Client: The target is a bacterial acyl carrier protein: MESLRELKDRIRTLVAEQLGLDVAEVDPEANILDDLGADSLDVVELVMILEDEFDIEVPDEAAEAMRTIADFERYVAKQVA

The starting antibody Fv, numbered sequentially along each chain, is: VH: EVQLVESGGGLVQPGGSLRLSCAASEFTLSSYEMSWVRQAPGKGLEWVSVIWPSGSTYYADSVKGRFTISRDNSKNTLYLQMNSLRAEDTGVYYCARGLPPPGYYWGQGTLVTVSS VL: DIQMTQSPSSLSASVGDRVTITCQASQDIDDFLNWYQQKPGKAPKLLIFDATKLQTGVPSRFSASGSGTDFTFTISSLQPEDIATYYCHQDLGKLWTFGQGTRLEIK

In silico complex, binder last:
């Protein structure tokens, strides 16, 4: 069974890969758009990657409500844990 | 402002059925984790059921097989179908919106009384 | 299932007192812990989410700390309007569980 720490590490790695960042640069409390430099296409692509990786659904309104990596981590953790 | 309004509570005999509704406004209900939580008179809060955007549903052991959570997206309304009701199901039933944030909005509750 | 043990079950304090309520989880829940205030006849109101974060509009006299299994909720200076029952709430995974509640009275 995957631990919560392992799950967060997977999500941060996926974010870093999508945004072209070193995983050490991914602050989970940073705003994905404002602080990590993502554009709206990056967010759409990240959502699709997370949906495929974790077999979950992230509707557009839900995606718009999640601003930080931590928001996504909680959303994913509550569905896969 | 986000609002949740429960309805459908009332007096019902043991073994009876009741359907609760929770009308949502100012958000799309199917985009959020939606739960039912109940509270027996003078007692604490007890989680009952959840439906996720994916349509996946989960139930407390105390209600499995008797209660069904569902939603009607065209009416932006959450439901709880309660069958085979027991006296211990008596309480105020709240609907609650969870994730994604900002979360944990609650309705006013609707009272269900199961009594002879 | 994750059990939440909340203490004390009831508490009397004077206006201006520091009030502390604790919750212990039966397993590591990281920071998936929230605190609610419930007044008679009303729905629960979220005060603290993600273990330590103050909800918008909640007075700064409310605070909380902890992670893992041990969590603490504090009112720094009790006010008359703080008479209520307080609940902790774990939301890790698919199931929610609540502490038993702490009934707070002003003496």
């Amino acid at each position: 069974m995957e631990s919560l720490r392992e799950l967060k590490d997977r999500i941060r790695t996926l974010v870093a890969e999508q945004l072209g960042l070193d995983v050490a640069e991914v602050d989970p409390e940073a705003n994905i758009l404002d602080d990590l430099g993502a554009d709206s296409l990056d967010v759409v692509e990240l959502v699709m990657i997370l949906e495929d990786e974790f077999d979950i659904e992230v509707p557009d309104e839900a995606a718009e409500a999640m601003r930080t990596i931590a928001d996504f981590e909680r959303y994913v953790a509550k569905q896969v844990a | 402002e986000v609002q949740l309004v429960e309805s459908g509570g009332g007096l019902v005999q043991p073994g009876g059925s009741l359907r609760l509704s929770c009308a949502a406004s100012e958000f799309t209900l199917s985009s959020y984790e939606m739960s039912w939580v109940r509270q027996a008179p003078g007692k604490g809060l007890e989680w009952v059921s959840v439906i996720w955007p994916s349509g996946s549903t989960y139930y407390a052991d105390s209600v499995k097989g008797r209660f069904t959570i569902s939603r009607d997206n065209s009416k932006n309304t959450l439901y709880l179908q309660m069958n085979s009701l027991r006296a211990e199901d008596t309480g105020v039933y709240y609907c609650a919106r969870g994730l994604p944030p900002p979360g944990y909005y609650w309705g006013q509750g609707t009272l269900v009384t199961v009594s002879s | 299932d994750i059990q939440m043990t909340q203490s004390p079950s009831s508490l009397s304090a004077s206006v201006g007192d520091r009030v502390t309520i604790t919750c212990q989880a039966s397993q590591d829940i990281d920071d998936f812990l929230n605190w609610y205030q419930q007044k008679p006849g009303k729905a629960p109101k979220l005060l603290i989410f993600d273990a330590t974060k103050l909800q918008t509009g909640v007075p700064s006299r409310f605070s909380a700390s902890g992670s893992g299994t041990d969590f603490t909720f504090t009112i720094s200076s009790l006010q008359p309007e703080d008479i209520a029952t307080y609940y902790c709430h774990q939301d890790l995974g698919k199931l929610w569980t609540f502490g038993q509640g702490t009934r707070l009275e002003i003496k």

Consultant: Every structure and outcome here is a computed prediction, not a measurement.

Client: Is the design with heavy P100L and light D30Y predicted to bind better than the start?

Consultant: No, worse. In CDR-H3, leucine keeps proline's contacts with target A62, M66 and Y75 but loses A65. In CDR-L1, tyrosine still touches target L4 but cannot form aspartate's salt bridge to K8. Light D31 also loses its bridge to target R74. Either edit could be responsible.

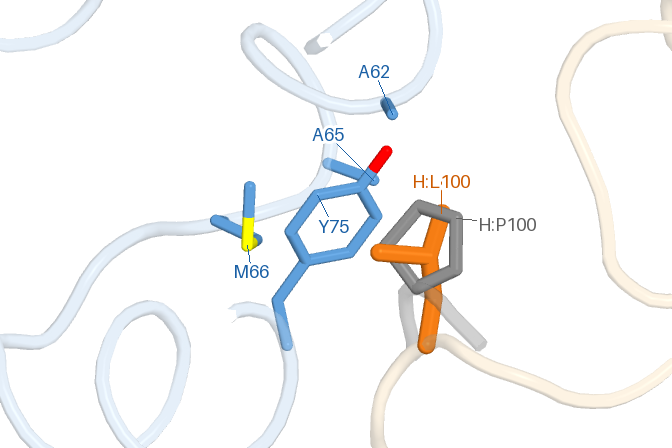
Heavy P100L beside target A62, A65, M66 and Y75, with the old side chain gray, the new orange and the target blue. Throughout, dashed lines are the polar contacts of just the one model drawn; some don't hold up in repeat predictions, and the text doesn't count them.

Client: True or false: heavy W52Q loosens binding.

Consultant: True, as modelled. This CDR-H2 tryptophan lies against target Y75, K78 and Q79, whereas glutamine only grazes the last two. The broad ring probably supplies packing that a smaller polar group cannot.

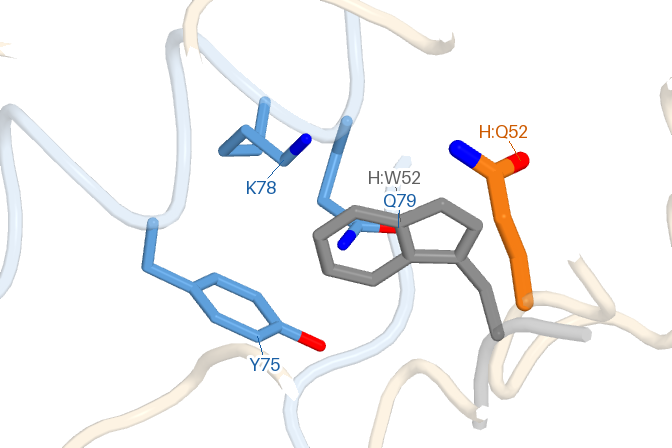
Heavy W52Q with target Y75, K78 and Q79.

Client: Claim: heavy S54D with heavy P101R makes a better binder. Agree or disagree?

Consultant: Agree, it is predicted better and becomes the running best. D54 rests against target E57, which serine hardly reached. R101 trades proline's contact with target D71 for a place near R74. Both pairings put like charges together, so neither explains the gain. More helpful, perhaps, is CDR-L3: light D91 and G93 gain backbone hydrogen bonds to target K78, and light K94 meets Q79, although heavy Y104 loses its bond to K78. Neither edit can be credited alone.

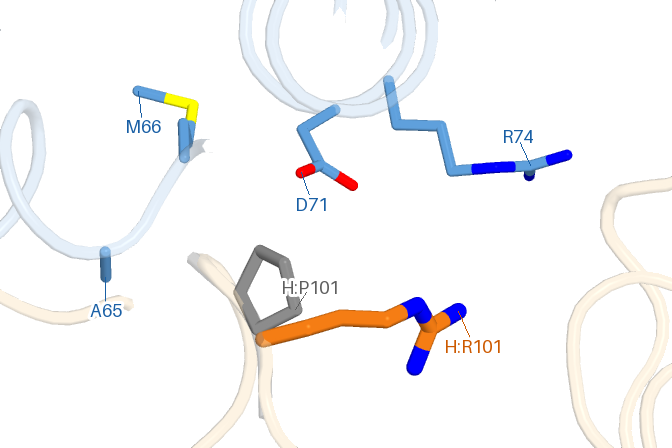
Heavy P101R with target A65, M66, D71 and R74.

Client: Is heavy P53D bad news for binding?

Consultant: Yes, very bad in the prediction. This CDR-H2 proline sits against target P59, and with aspartate no reliable pose emerges. A compact nonpolar ring probably suits that spot better than a charge.

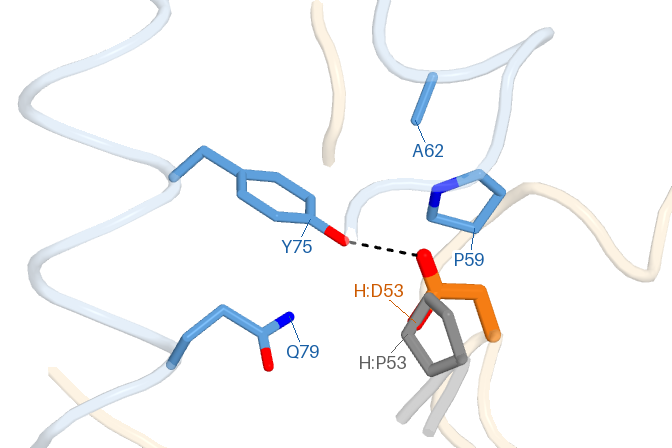
Heavy P53D with target P59, A62, Y75 and Q79.

Client: Does light D50R leave binding increased, decreased or unchanged?

Consultant: Decreased, by prediction. This CDR-L2 aspartate forms a salt bridge with target R74. Arginine still touches R74 but bridges to target E29 instead. Light D91 picks up R74, apparently without making up the loss.

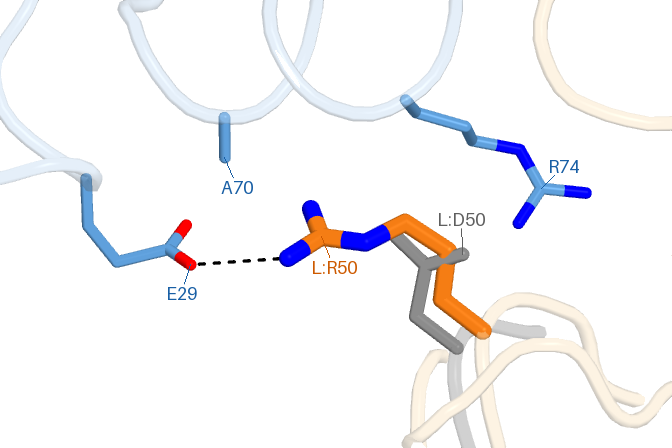
Light D50R with target E29, A70 and R74.

Client: Is light D50Y predicted to beat the running best?

Consultant: No, it is worse. Tyrosine hydrogen-bonds to target K8 and E73 and lies against A70 and R74, yet it also gives up the salt bridge. Both replacements suggest that a negative charge here matters more than extra contacts.

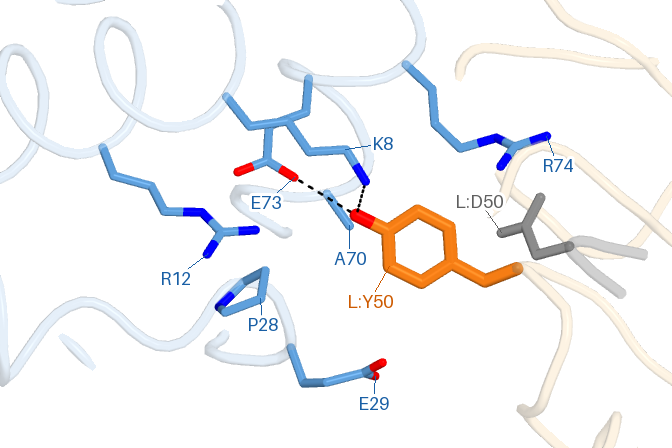
Light D50Y with target K8, E29, A70, E73 and R74.

Client: True or false: heavy L99V binds less tightly than the running best.

Consultant: False; it is predicted to bind more tightly and is carried forward. Leucine in CDR-H3 touched target R74, Y75 and K78, while valine touches only K78. Light D31 gains a salt bridge to target K8. The shorter side chain may let neighboring loops settle more comfortably.

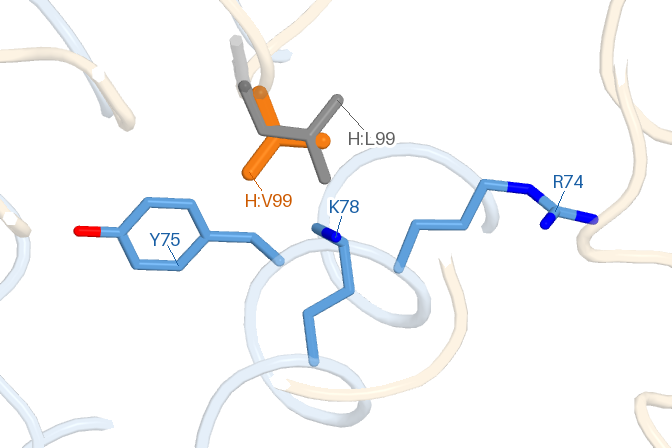
Heavy L99V with target R74, Y75 and K78.

Client: Claim: heavy E33W improves on that design. Do you agree?

Consultant: I disagree; predicted binding is far worse. This CDR-H1 glutamate forms a salt bridge with target K78. Tryptophan leans on Y75 and K78, but heavy P53 and D54 lose their hold on the target. Bulk seems a poor substitute for the charge pair.

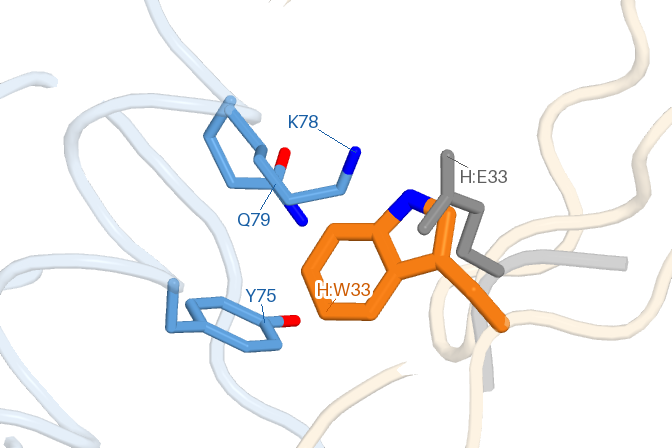
Heavy E33W with target Y75, K78 and Q79.

Client: Are heavy G98R and light D31K together bad news?

Consultant: Yes, they are predicted far worse, with no dependable pose. G98 in CDR-H3 had no lasting target contact, while D31 bridged target K8 and R74. Lysine could repel both, and arginine could crowd its loop, but the effects cannot be separated.

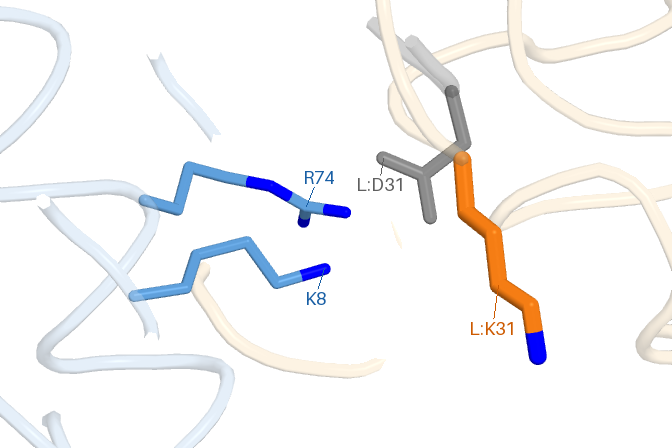
Light D31K with target K8 and R74.

Client: How would you classify binding after heavy R101D: increased, decreased or unchanged?

Consultant: Sharply decreased in the model. Removing a positive charge near target R74 sounds helpful, but aspartate finds no stable partner. Light D31 loses its bridge to R74, and light D50 no longer presses against it. The new acid may disturb that arrangement.

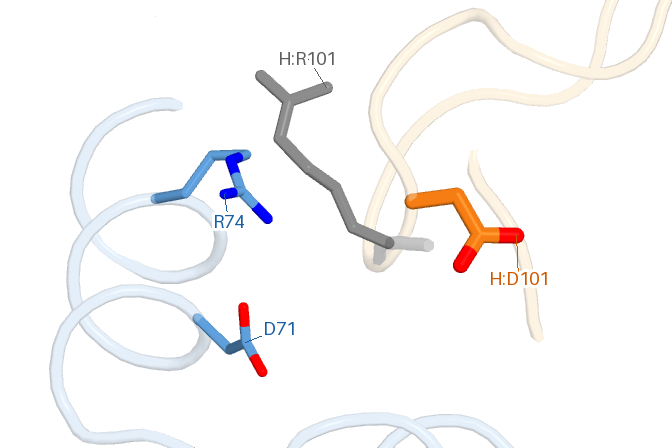
Heavy R101D with target D71 and R74.

Client: Is heavy Y104L predicted to be the better binder?

Consultant: No, worse. This CDR-H3 tyrosine only brushes target K78, and leucine makes no persistent contact. That small difference hardly explains the result; the ring may support the loop.

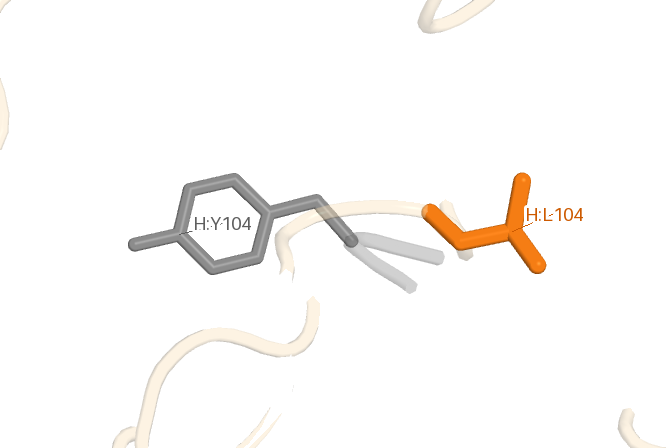
Heavy Y104L, with the old binder laid onto the new pose and no target residue close enough to draw.

Client: True or false: heavy W52E weakens binding.

Consultant: True, and the predicted drop is large. Glutamate loses the ring's packing on target Y75 and K78 and barely reaches Q79. Heavy P53 and D54 lose their contacts too. As with glutamine, the missing aromatic surface is the likely cause.

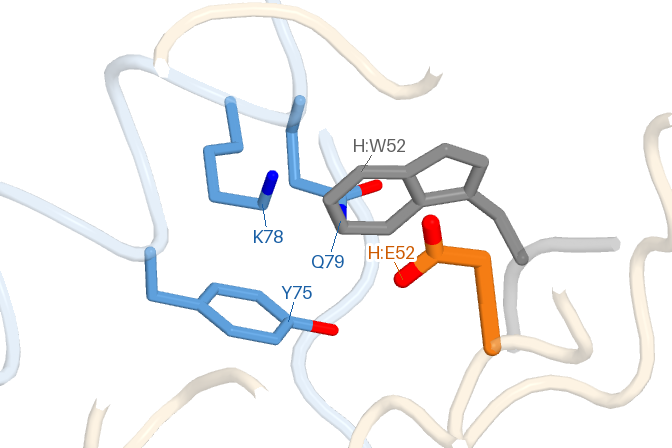
Heavy W52E with target Y75, K78 and Q79.

Client: Claim: heavy E33Q beats the running best. Agree or disagree?

Consultant: Disagree; it is computed to be far worse. Glutamine has glutamate's shape without its charge and lets go of target K78. Light D91 bridges to K78 instead, but the CDR-L3 backbone bonds to it disappear. This points to the charge at heavy 33 itself.

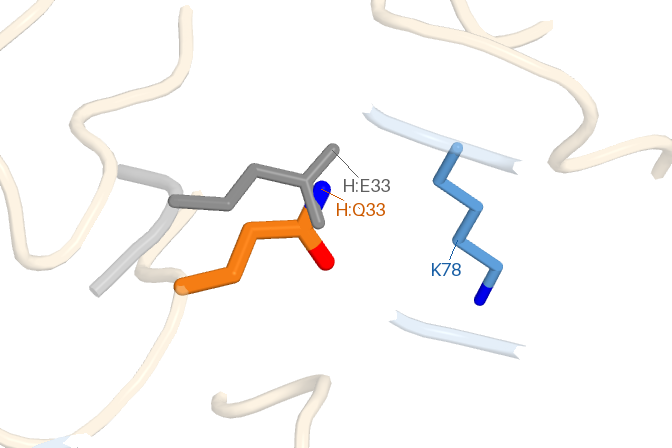
Heavy E33Q with target K78.

Client: Is heavy P100L with light F32K bad news?

Consultant: Yes, predicted binding falls steeply. Leucine keeps target A65 and M66 but loses A62. The CDR-L1 phenylalanine nestled against target L4, R74, A77 and K78, whereas lysine puts a positive charge near K8 and R74. Repulsion and lost packing are plausible, though neither edit is isolated.

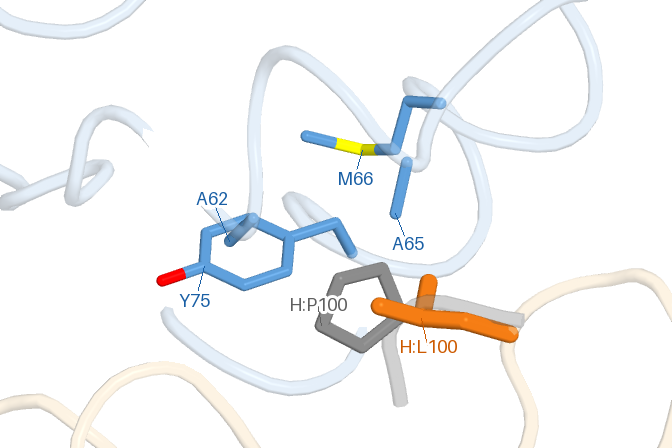
Heavy P100L with target A62, A65, M66 and Y75.

Client: Is binding increased, decreased or unchanged by heavy P53W?

Consultant: Greatly decreased, as predicted by the model. Tryptophan leaves target P59 to lie against Y75 and Q79, hydrogen-bonding to Y75, while heavy D54 loses target E57. Taken with the aspartate result, this suggests proline's fit or rigidity matters.

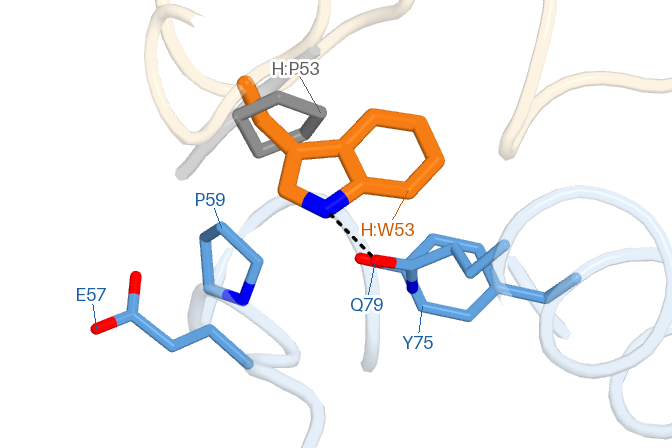
Heavy P53W with target E57, P59, Y75 and Q79.

Client: Is heavy S31K with heavy P100V predicted to bind better?

Consultant: No, far worse. S31 in CDR-H1 touched target E61, and P100 covered A62, A65 and M66. The new pose is too uncertain to show what replaces those contacts or which edit is responsible.

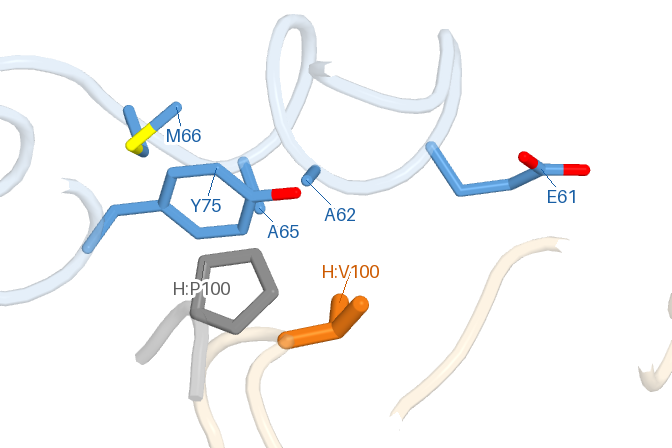
Heavy P100V with target E61, A62, A65, M66 and Y75.

Client: True or false: heavy E33D with light K94L binds less tightly.

Consultant: True, much less in the prediction, and without a trustworthy pose. Aspartate keeps the charge but may fall short of target K78. Leucine's side chain cannot make lysine's hydrogen bond to the backbone of target Q79. Either could matter.

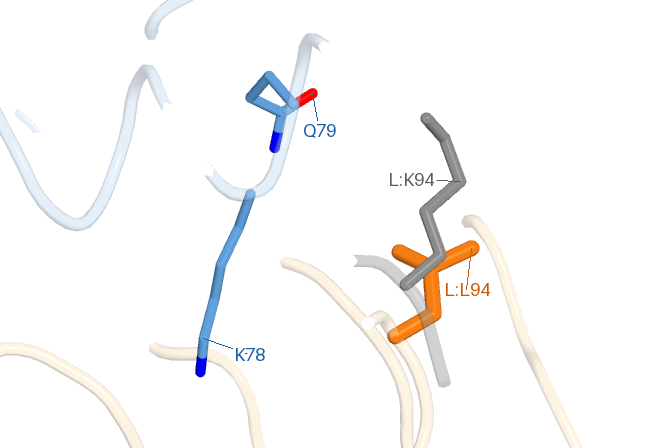
Light K94L with target K78 and Q79.

Client: Claim: heavy E33V with light D31E binds better. Agree or disagree?

Consultant: Disagree; it is predicted far worse. Valine loses the bridge to target K78. The longer acid at light 31 only skims target K8, where aspartate bridged K8 and R74. Both edits remove charge pairs, so their shares are unclear.

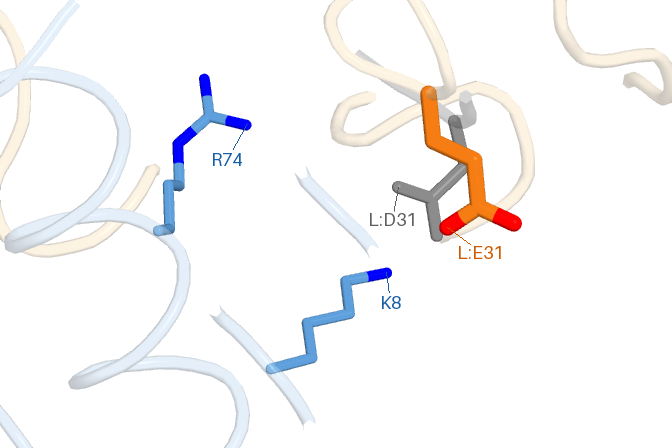
Light D31E with target K8 and R74.

Client: Which design is best overall?

Consultant: The one carrying heavy S54D, L99V and P101R. It is predicted to bind far better than the start, with moderate confidence in its interface: VH: EVQLVESGGGLVQPGGSLRLSCAASEFTLSSYEMSWVRQAPGKGLEWVSVIWPDGSTYYADSVKGRFTISRDNSKNTLYLQMNSLRAEDTGVYYCARGVPRPGYYWGQGTLVTVSS VL: DIQMTQSPSSLSASVGDRVTITCQASQDIDDFLNWYQQKPGKAPKLLIFDATKLQTGVPSRFSASGSGTDFTFTISSLQPEDIATYYCHQDLGKLWTFGQGTRLEIK

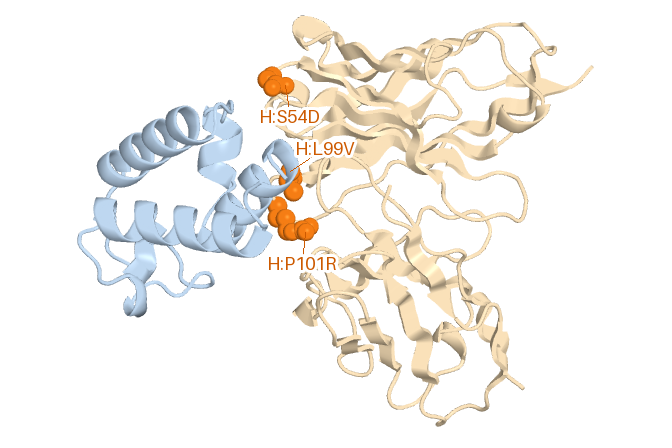
The final complex, with the target pale blue, the binder pale orange and side chains that differ from the start as orange spheres.

Client: What does this target want from a binder?

Consultant: The predictions favor well-placed acids facing its basic residues: heavy E33 for target K78, light D50 for R74 and, on evidence from paired edits, light D30 and D31 around K8 and R74. Light CDR-L3 adds hydrogen bonds to target K78 and Q79.

They also favor shaped packing: aromatic heavy W52 across target Y75, K78 and Q79, compact heavy P53 on P59, and valine over leucine at heavy 99. Heavy P100 and light F32 look worth keeping, though neither was changed alone. Heavy R101 and Y104 are preferred to aspartate and leucine respectively, for reasons their own contacts leave unclear.

Avoid neutralizing or reversing those acids, replacing W52 with a small polar group, or putting charge or bulk at heavy 53. New contacts that displace the salt bridges are predicted to be a poor trade.